# Interface Mutations in a Minibinder Directed at HslJ

The target is the heat shock protein HslJ from Gammaproteobacteria. The site lies mainly on its β-strands, bordered by loops and part of a helix.

Target sequence: MSATIRHLLPAALAFSLMLGGCASTNSSVSVDELIHHTWLLASATDADGKPDTALTGGDRAPIALSFHPDRMGISNACNGMGGDYQVEGDTLKVGNLMQTMMACEPVLMAREDAIKKRLQQPLEMEIDDNASQLILRNNAGVMIFHPSADTTDR

Starting binder sequence: MSEEEIEKEAKELLEFILKFFRDFIKPGLYLKKYHYNPDDGTFFLIFYDEDSGEIEPFLVRVEKLKQ

Predicted structure:
Amino acid sequence: MSATIRHLLPAALAFSLMLGGCASTNSSVSVDELIHHTWLLASATDADGKPDTALTGGDRAPIALSFHPDRMGISNACNGMGGDYQVEGDTLKVGNLMQTMMACEPVLMAREDAIKKRLQQPLEMEIDDNASQLILRNNAGVMIFHPSADTTDR
Amino acid sequence: MSEEEIEKEAKELLEFILKFFRDFIKPGLYLKKYHYNPDDGTFFLIFYDEDSGEIEPFLVRVEKLKQ
Repeated sequence: MSATIRHLLPAALAFSLMLGGCASTNSSVSVDELIHHTWLLASATDADGKPDTALTGGDRAPIALSFHPDRMGISNACNGMGGDYQVEGDTLKVGNLMQTMMACEPVLMAREDAIKKRLQQPLEMEIDDNASQLILRNNAGVMIFHPSADTTDR
Repeated sequence: MSEEEIEKEAKELLEFILKFFRDFIKPGLYLKKYHYNPDDGTFFLIFYDEDSGEIEPFLVRVEKLKQ
């Protein structure tokens, strides 16, 4: 007695939609967040985790960072300074650095030298959810900036 | 470096410098004259300031950071 053919089982395709959100919602720093504020240096530490008093010294307003989409400026050191920059993931890289060349009192020249040293290496960026802090860190140490009272024209 | 290569480099850096002045140093300046020293990356710049009517010199250094 022959066994009759019957391997016609429709394949039940169970489409399991794995819509697990693997997209990280932890903020990477965007250029849009950078350009919305002038960022005032609130504190700095050196490579040993000690206060970097060169960055904060003197009787002038704190070092300030300002961002345009493809250029940044640094003020309140000695000379006006700026550079082109790129953001790659969470990393800030300054390319060409331009400055005027005047002499200032020694404490402000120290500010200028200190901020230039930090910008000479890539900086890992972190901005909190409220844009209440910008943190820039590399092997030279950590800088923490606060947004100003929105004095920029952004 | 040949004179042509120096002039090309100077013009590229100058475009960067002029945008930087407009955005971060002082707007309203018209470049009248420049001199580039490739040995140390410095520019001597002579501007006319249209607001004051004055000639304004600047000494500027540009530095390519290795990132």

All structures and binding effects described here are computed estimates that await experimental confirmation.

The binder has 67 residues, and every residue cited with a higher number belongs to HslJ. Its third strand pairs with the target through backbone hydrogen bonds from Leu59, Arg61, Glu63 and Leu65 to Met101, Gln99, Leu97 and Gly95, respectively. Its first helix gathers hydrophobic side chains around Met98 and reaches His68 and Arg71. Each design is made from, and compared with, the best so far, called the reference.

## 1. F24L and R61D

Modeling suggests that, upon F24L and R61D, the binder loses much of its affinity. In the reference, Phe24 rests against target His68, Arg71, Met72 and Gly73, while Arg61 lies against Met101. The mutant cannot be placed reliably. Leucine may cover this patch less well than a flat ring, but the charge reversal could also contribute.

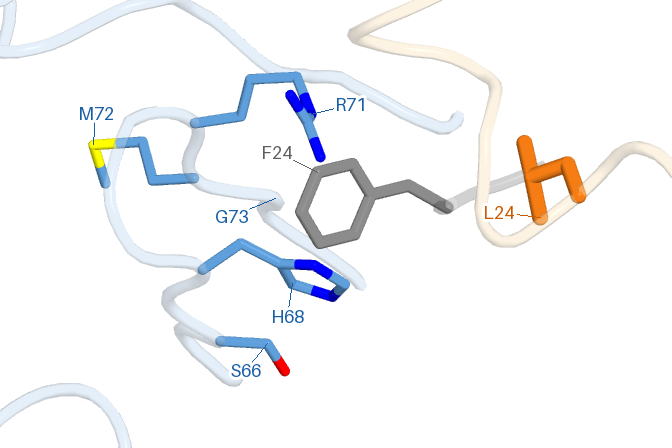
F24L overlaid on the reference pose near target His68, Arg71, Met72 and Gly73, with the old side chain gray, the new orange and the target residues blue. Each close-up shows one of several predicted models, with close polar atoms joined by dashes; some don't hold up in repeat predictions, and the text doesn't count them.

## 2. F16H, K19D, F20M and R61W

With F16H, K19D, F20M and R61W applied, predicted binding is sharply reduced. Binder Phe16 and Phe20 normally flank target Met98 and cover Gly83 and Gly82, respectively. No dependable complex emerges. Glycines leave backbone exposed for rings to lie on, so replacing both phenylalanines is one plausible cause.

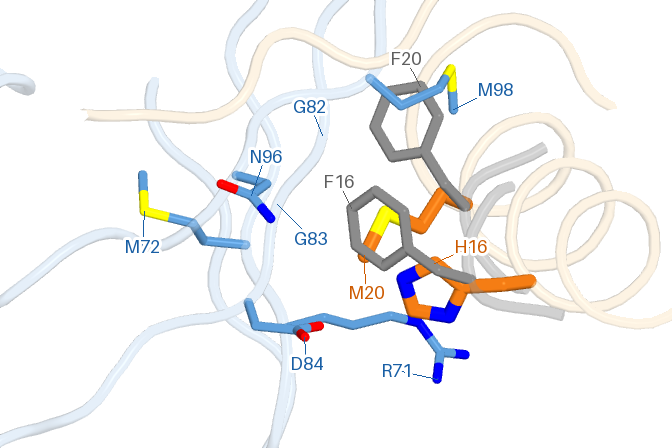
F20M and F16H with target Gly82, Gly83, Asn96 and Met98.

## 3. F21V, I25H, F58H and R61V

The combination F21V, I25H, F58H and R61V is predicted to be strongly affinity-reducing. In the reference, Phe21 meets target Met98, Ile25 meets Gly80 and Phe58 grazes Thr100. Smaller or more polar replacements may erode this hydrophobic surface, although the mutant's placement is too uncertain to tell.

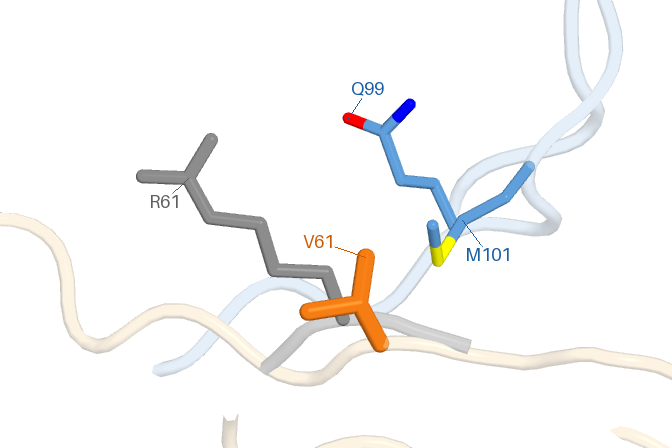
R61V beside target Gln99 and Met101.

## 4. R61E and V62D

R61E and V62D, placed in the reference, seem highly unfavorable to modeled binding. Glu61 preserves the backbone bond to target Gln99 and the contact with Met101. Asp62, however, only brushes Met98, against which valine packs, and binder Leu65 loses Val94. A carboxylate is probably costly in this nonpolar environment, though its effect is not isolated.

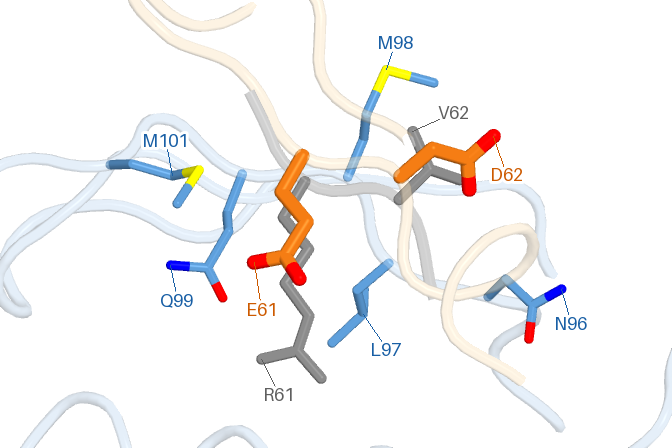
R61E and V62D along target Asn96, Met98, Gln99 and Met101.

## 5. D23Y and E63K

Per the model, binding after D23Y and E63K moves steeply downward. Binder Asp23 and Glu63 form salt bridges with target Arg71 and Lys116, respectively. Both acids are removed, and no credible arrangement is found. Lys63 may additionally repel Lys116.

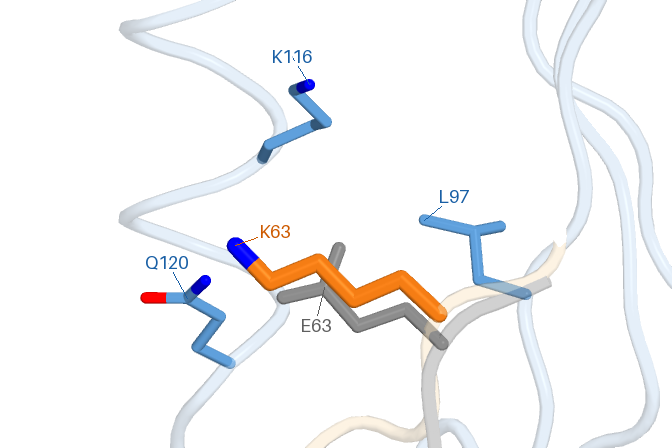
E63K near target Leu97, Lys116 and Gln120.

## 6. L18A, S52T, L65F and K66N

Together, L18A, S52T, L65F and K66N help predicted binding, and this design becomes the reference. Phe65 keeps leucine's contacts with target Val94, Gly95, Leu97 and Gln120 and adds Lys116 and Leu119, suggesting that the ring better fills the space between strand and helix.

Whereas Lys66 only grazes Gln120, Asn66 hydrogen-bonds to the Val94 backbone and meets Lys93, Gln121 and Pro122, partly taking over from binder Gln67. Binder Phe20 also gains Gly80 and Gln99. Positions 18 and 52 make no stable target contact, so they are less likely contributors.

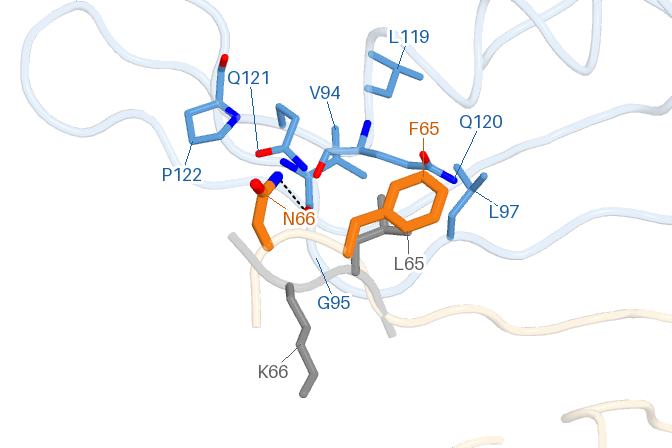
L65F and K66N among target Val94, Leu97, Leu119, Gln120, Gln121 and Pro122.

## 7. I17V, K19R, D23N and F24Y

Modeling suggests that I17V, K19R, D23N and F24Y cost the binder affinity. Val17 still meets target Met98, but positions 19 and 23 disengage, removing the Arg71 salt bridge. Tyr24 hydrogen-bonds to Asp70 while giving up His68, Met72 and Gly73, and binder Phe20 loses Gly80, Met81 and Gln99. The new bond apparently cannot repay these losses.

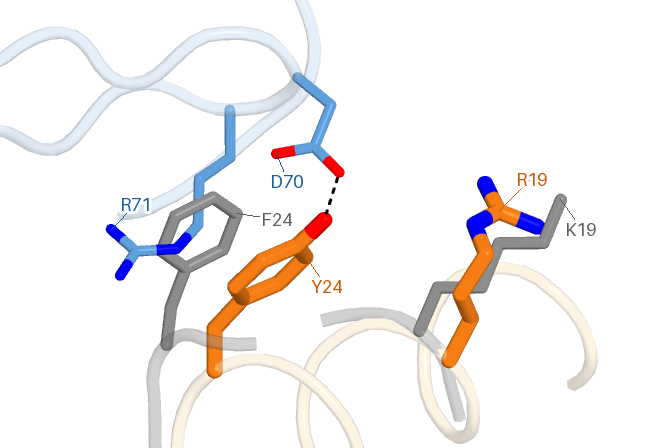
F24Y and K19R near target Asp70 and Arg71, with the old binder overlaid on the new pose.

## 8. F16M and E63S

With F16M and E63S applied, predicted binding is enhanced, and both mutations enter the reference. Phe16 by now packs only against target Met98, whereas flexible Met16 also reaches Asp84 and Asn96. Binder Val62 gains Asn96 too. Ser63 retains the backbone bond to Leu97, although Lys116 loses both its salt bridge and its contact with binder Phe65. That bridge thus appears dispensable here, but neither mutation can be credited alone.

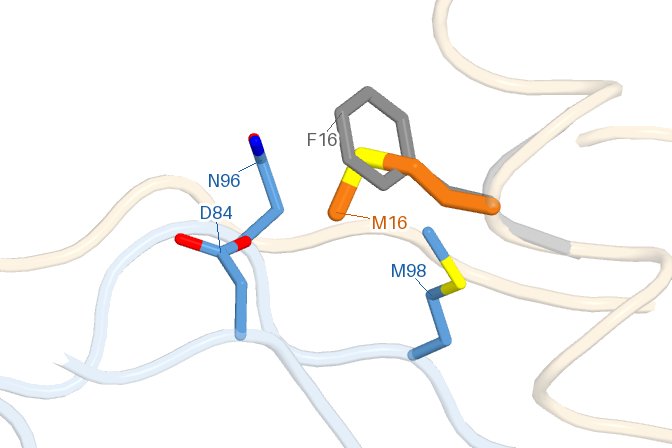
F16M beside target Asp84, Asn96 and Met98.

## 9. L13V, M16L, R22K and K64Y

The set L13V, M16L, R22K and K64Y is computed to be affinity-reducing. Leu16 keeps target Met98 but loses Asp84 and Asn96, perhaps because its branched chain has less reach. Tyr64 picks up Asn96 as binder Val62 releases it, and Val13 remains marginal. Lys22 avoids the like-charge approach of Arg22 to target Arg71, evidently without sufficient benefit.

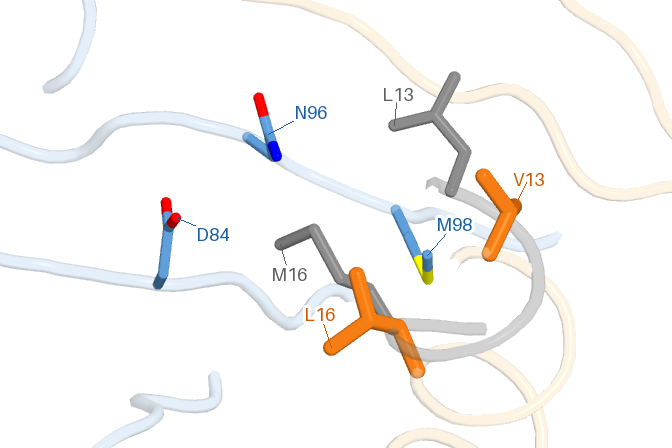
M16L and L13V with target Asp84, Asn96 and Met98.

## 10. D23W and K64N

In the reference, D23W and K64N appear very unfavorable to predicted binding. Trp23 leans on target Arg71 but forfeits the salt bridge and the His68 contact, while binder Ile25 leaves Gly80 and Thr100. Asn64 gains a hydrogen bond to Asn96, so the lost charge pairing seems the likelier cause.

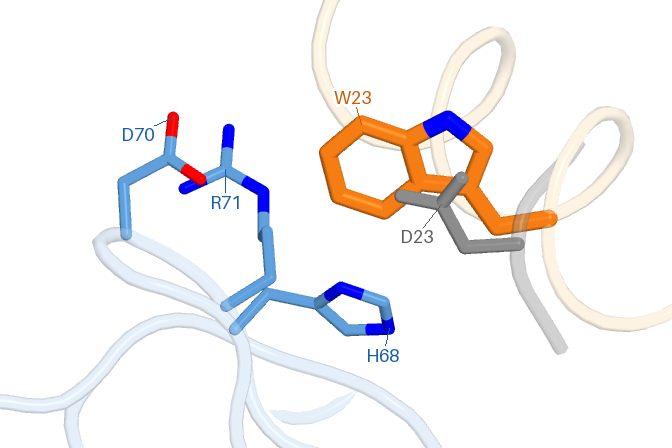
D23W near target His68, Asp70 and Arg71.

## 11. F20S and V60I

Per the model, binding after F20S and V60I falls far below the reference. Binder Phe20 spans target Gly80, Met81, Gly82, Met98 and Gln99, whereas Val60 makes only glancing contact. The mutant has no well-defined placement, probably because small, polar serine cannot cover this surface.

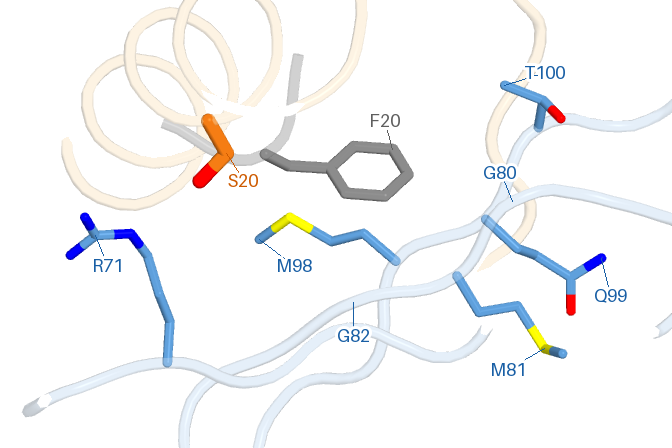
F20S overlaid on the reference pose near target Gly80, Met81, Gly82 and Met98.

## 12. F24D, T42V, V60Q and N66V

The mutations F24D, T42V, V60Q and N66V severely hurt predicted binding. Aspartate replaces the ring covering target His68 and Gly73, valine lacks the hydrogen-bonding amide of Asn66, and binder positions 42 and 60 both adjoin Met101. Without a trustworthy complex, these possible costs cannot be ranked.

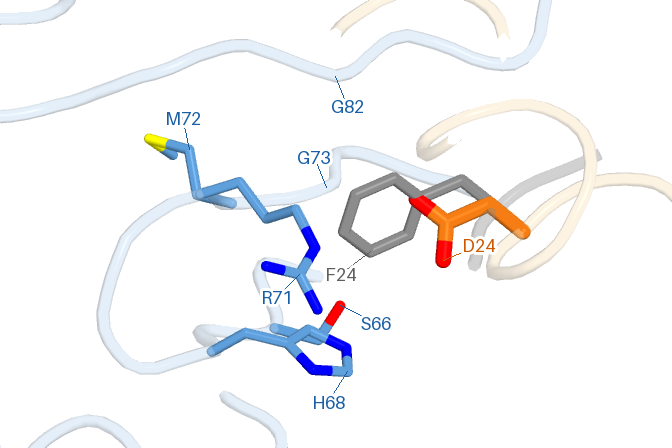
F24D overlaid on the reference pose near target His68, Arg71, Met72 and Gly73.

## 13. F20L, F24I, S63A and F65L

Modeling suggests a large loss of affinity upon F20L, F24I, S63A and F65L. The binder gives up the rings that face target Met81, His68 and Leu119, and its position becomes uncertain. Because the replacements remain nonpolar, size and shape probably matter beyond hydrophobicity alone.

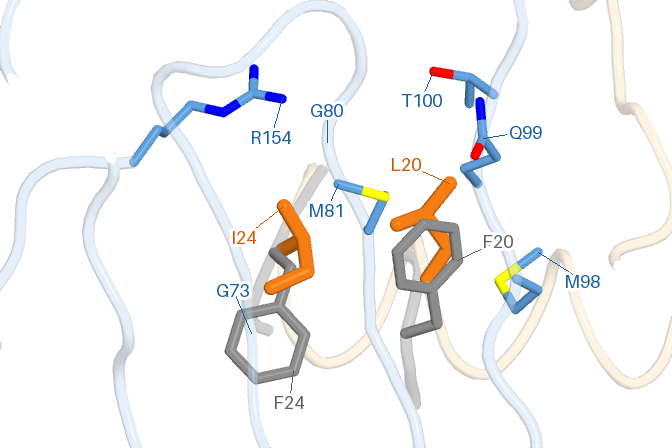
F20L and F24I with target Gly73, Gly80, Met81 and Met98.

## 14. M16W, F24L, V60I and R61Q

With M16W, F24L, V60I and R61Q applied, binding is expected to be greatly reduced. Trp16 hydrogen-bonds to target Asp84, Ile60 meets Met98 and Gln61 bonds to Lys116. Yet Leu24 abandons the His68 patch, and binder Phe20 loses Gly80, Met81 and Gly82. The added contacts seemingly cannot replace this aromatic packing.

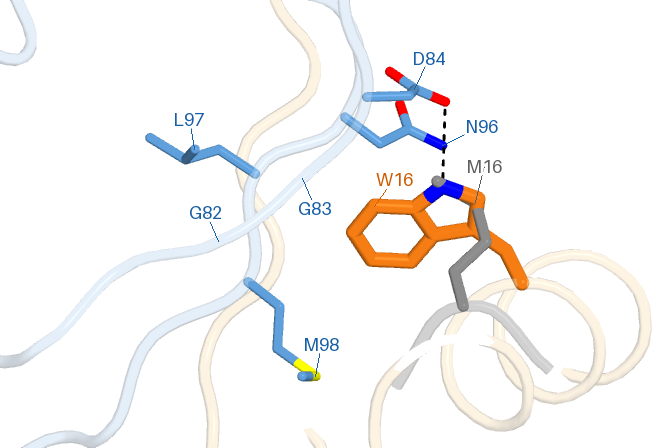
M16W among target Gly83, Asp84, Asn96, Leu97 and Met98.

## 15. M16S, V62L, S63L and F65N

The model classes M16S, V62L, S63L and F65N together as strongly affinity-reducing. Ser16 scarcely reaches target Met98, and Leu62 loses Asn96. Asn65 trades hydrophobic packing for hydrogen bonds to Val94 and Asn96, while binder Asn66 loses its own Val94 bond. New Leu63 packing against Leu97, Gln99 and Lys116 apparently fails to compensate.

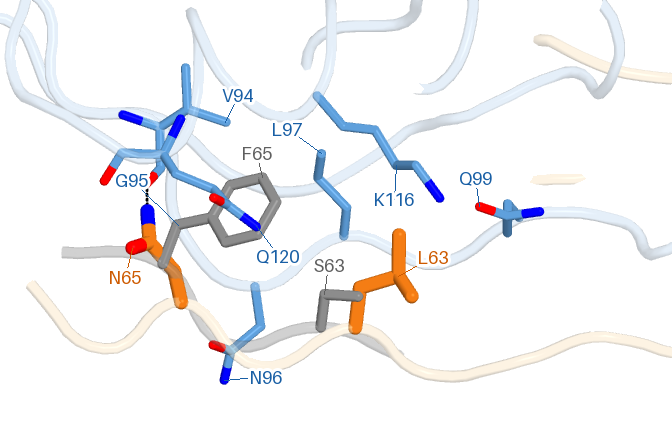
F65N and S63L near target Val94, Asn96, Leu97, Gln99 and Lys116.

## 16. R22K and V60P

R22K and V60P seem markedly unfavorable to computed binding. Val60 has little target contact itself, but lies between the binder residues that pair with Met101 and Gln99. Proline lacks an amide hydrogen and constrains the backbone, so it may distort this strand, though no reliable structure is obtained to confirm this. R22K conserves the charge near target Arg71.

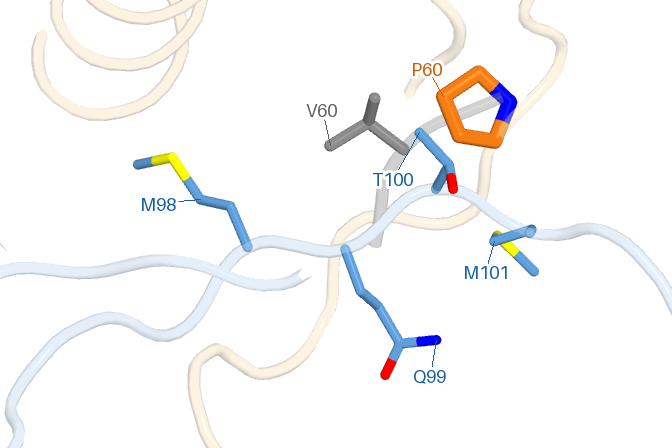
V60P overlaid on the reference pose beside target Met98, Gln99, Thr100 and Met101.

## 17. F65L and N66K

Per the model, binding after F65L and N66K drops far below the reference. Both restore starting residues. Leu65 touches the same target residues as phenylalanine, whereas Lys66 loses the Val94 bond and only skims Gln120 and Gln121. This supports the pair's role in design 6. The contacts point toward Asn66, although the two mutations are not separated.

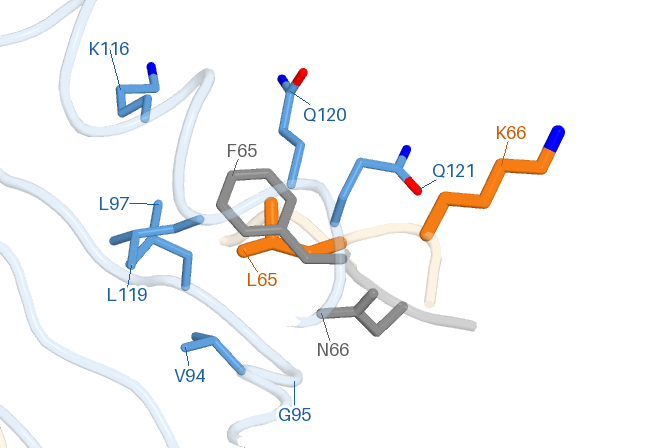
F65L and N66K with target Val94, Leu97, Leu119, Gln120 and Gln121.

## The final design and the preferences of HslJ

Design 8 is the best overall. It carries F16M, L18A, S52T, E63S, L65F and K66N, has a confidently modeled interface, and is predicted to bind far better than the starting design.

Final binder sequence: MSEEEIEKEAKELLEMIAKFFRDFIKPGLYLKKYHYNPDDGTFFLIFYDEDTGEIEPFLVRVSKFNQ

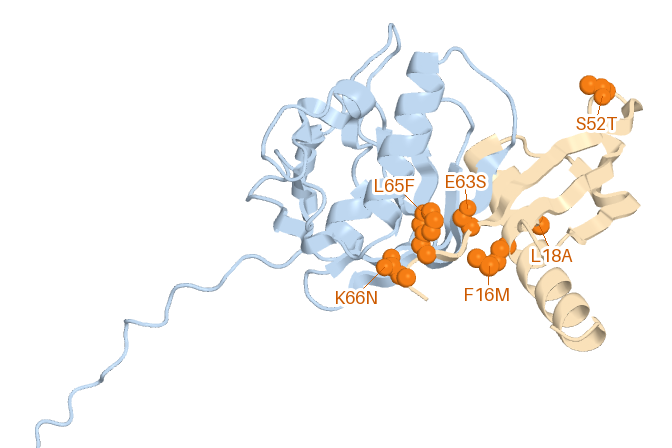
The final complex, with the target pale blue, the binder pale orange and side chains that differ from the start as orange spheres.

The predictions favor a regular binder strand whose positions 59, 61, 63 and 65 pair with the target backbone. Along it, they favor nonpolar valine at 62 beside Met98, phenylalanine at 65 against Val94, Leu97 and Leu119, and then asparagine at 66 bonding to Val94. Serine suffices at 63. On the binder helix, they favor phenylalanines at 20 and 24 over the glycine-containing surface, aspartate at 23 opposite Arg71, and flexible methionine at 16 reaching Asp84, Asn96 and Met98.

Because mutations always come in groups, these individual preferences remain inferences. Every design replacing binder Arg61 also fares poorly, although its contacts do not explain why. The predictions argue against smaller or more polar residues at 20, 24 and 65, removal of the acid at 23, proline at 60, a carboxylate at 62, and new contacts gained at the expense of the aromatic packing.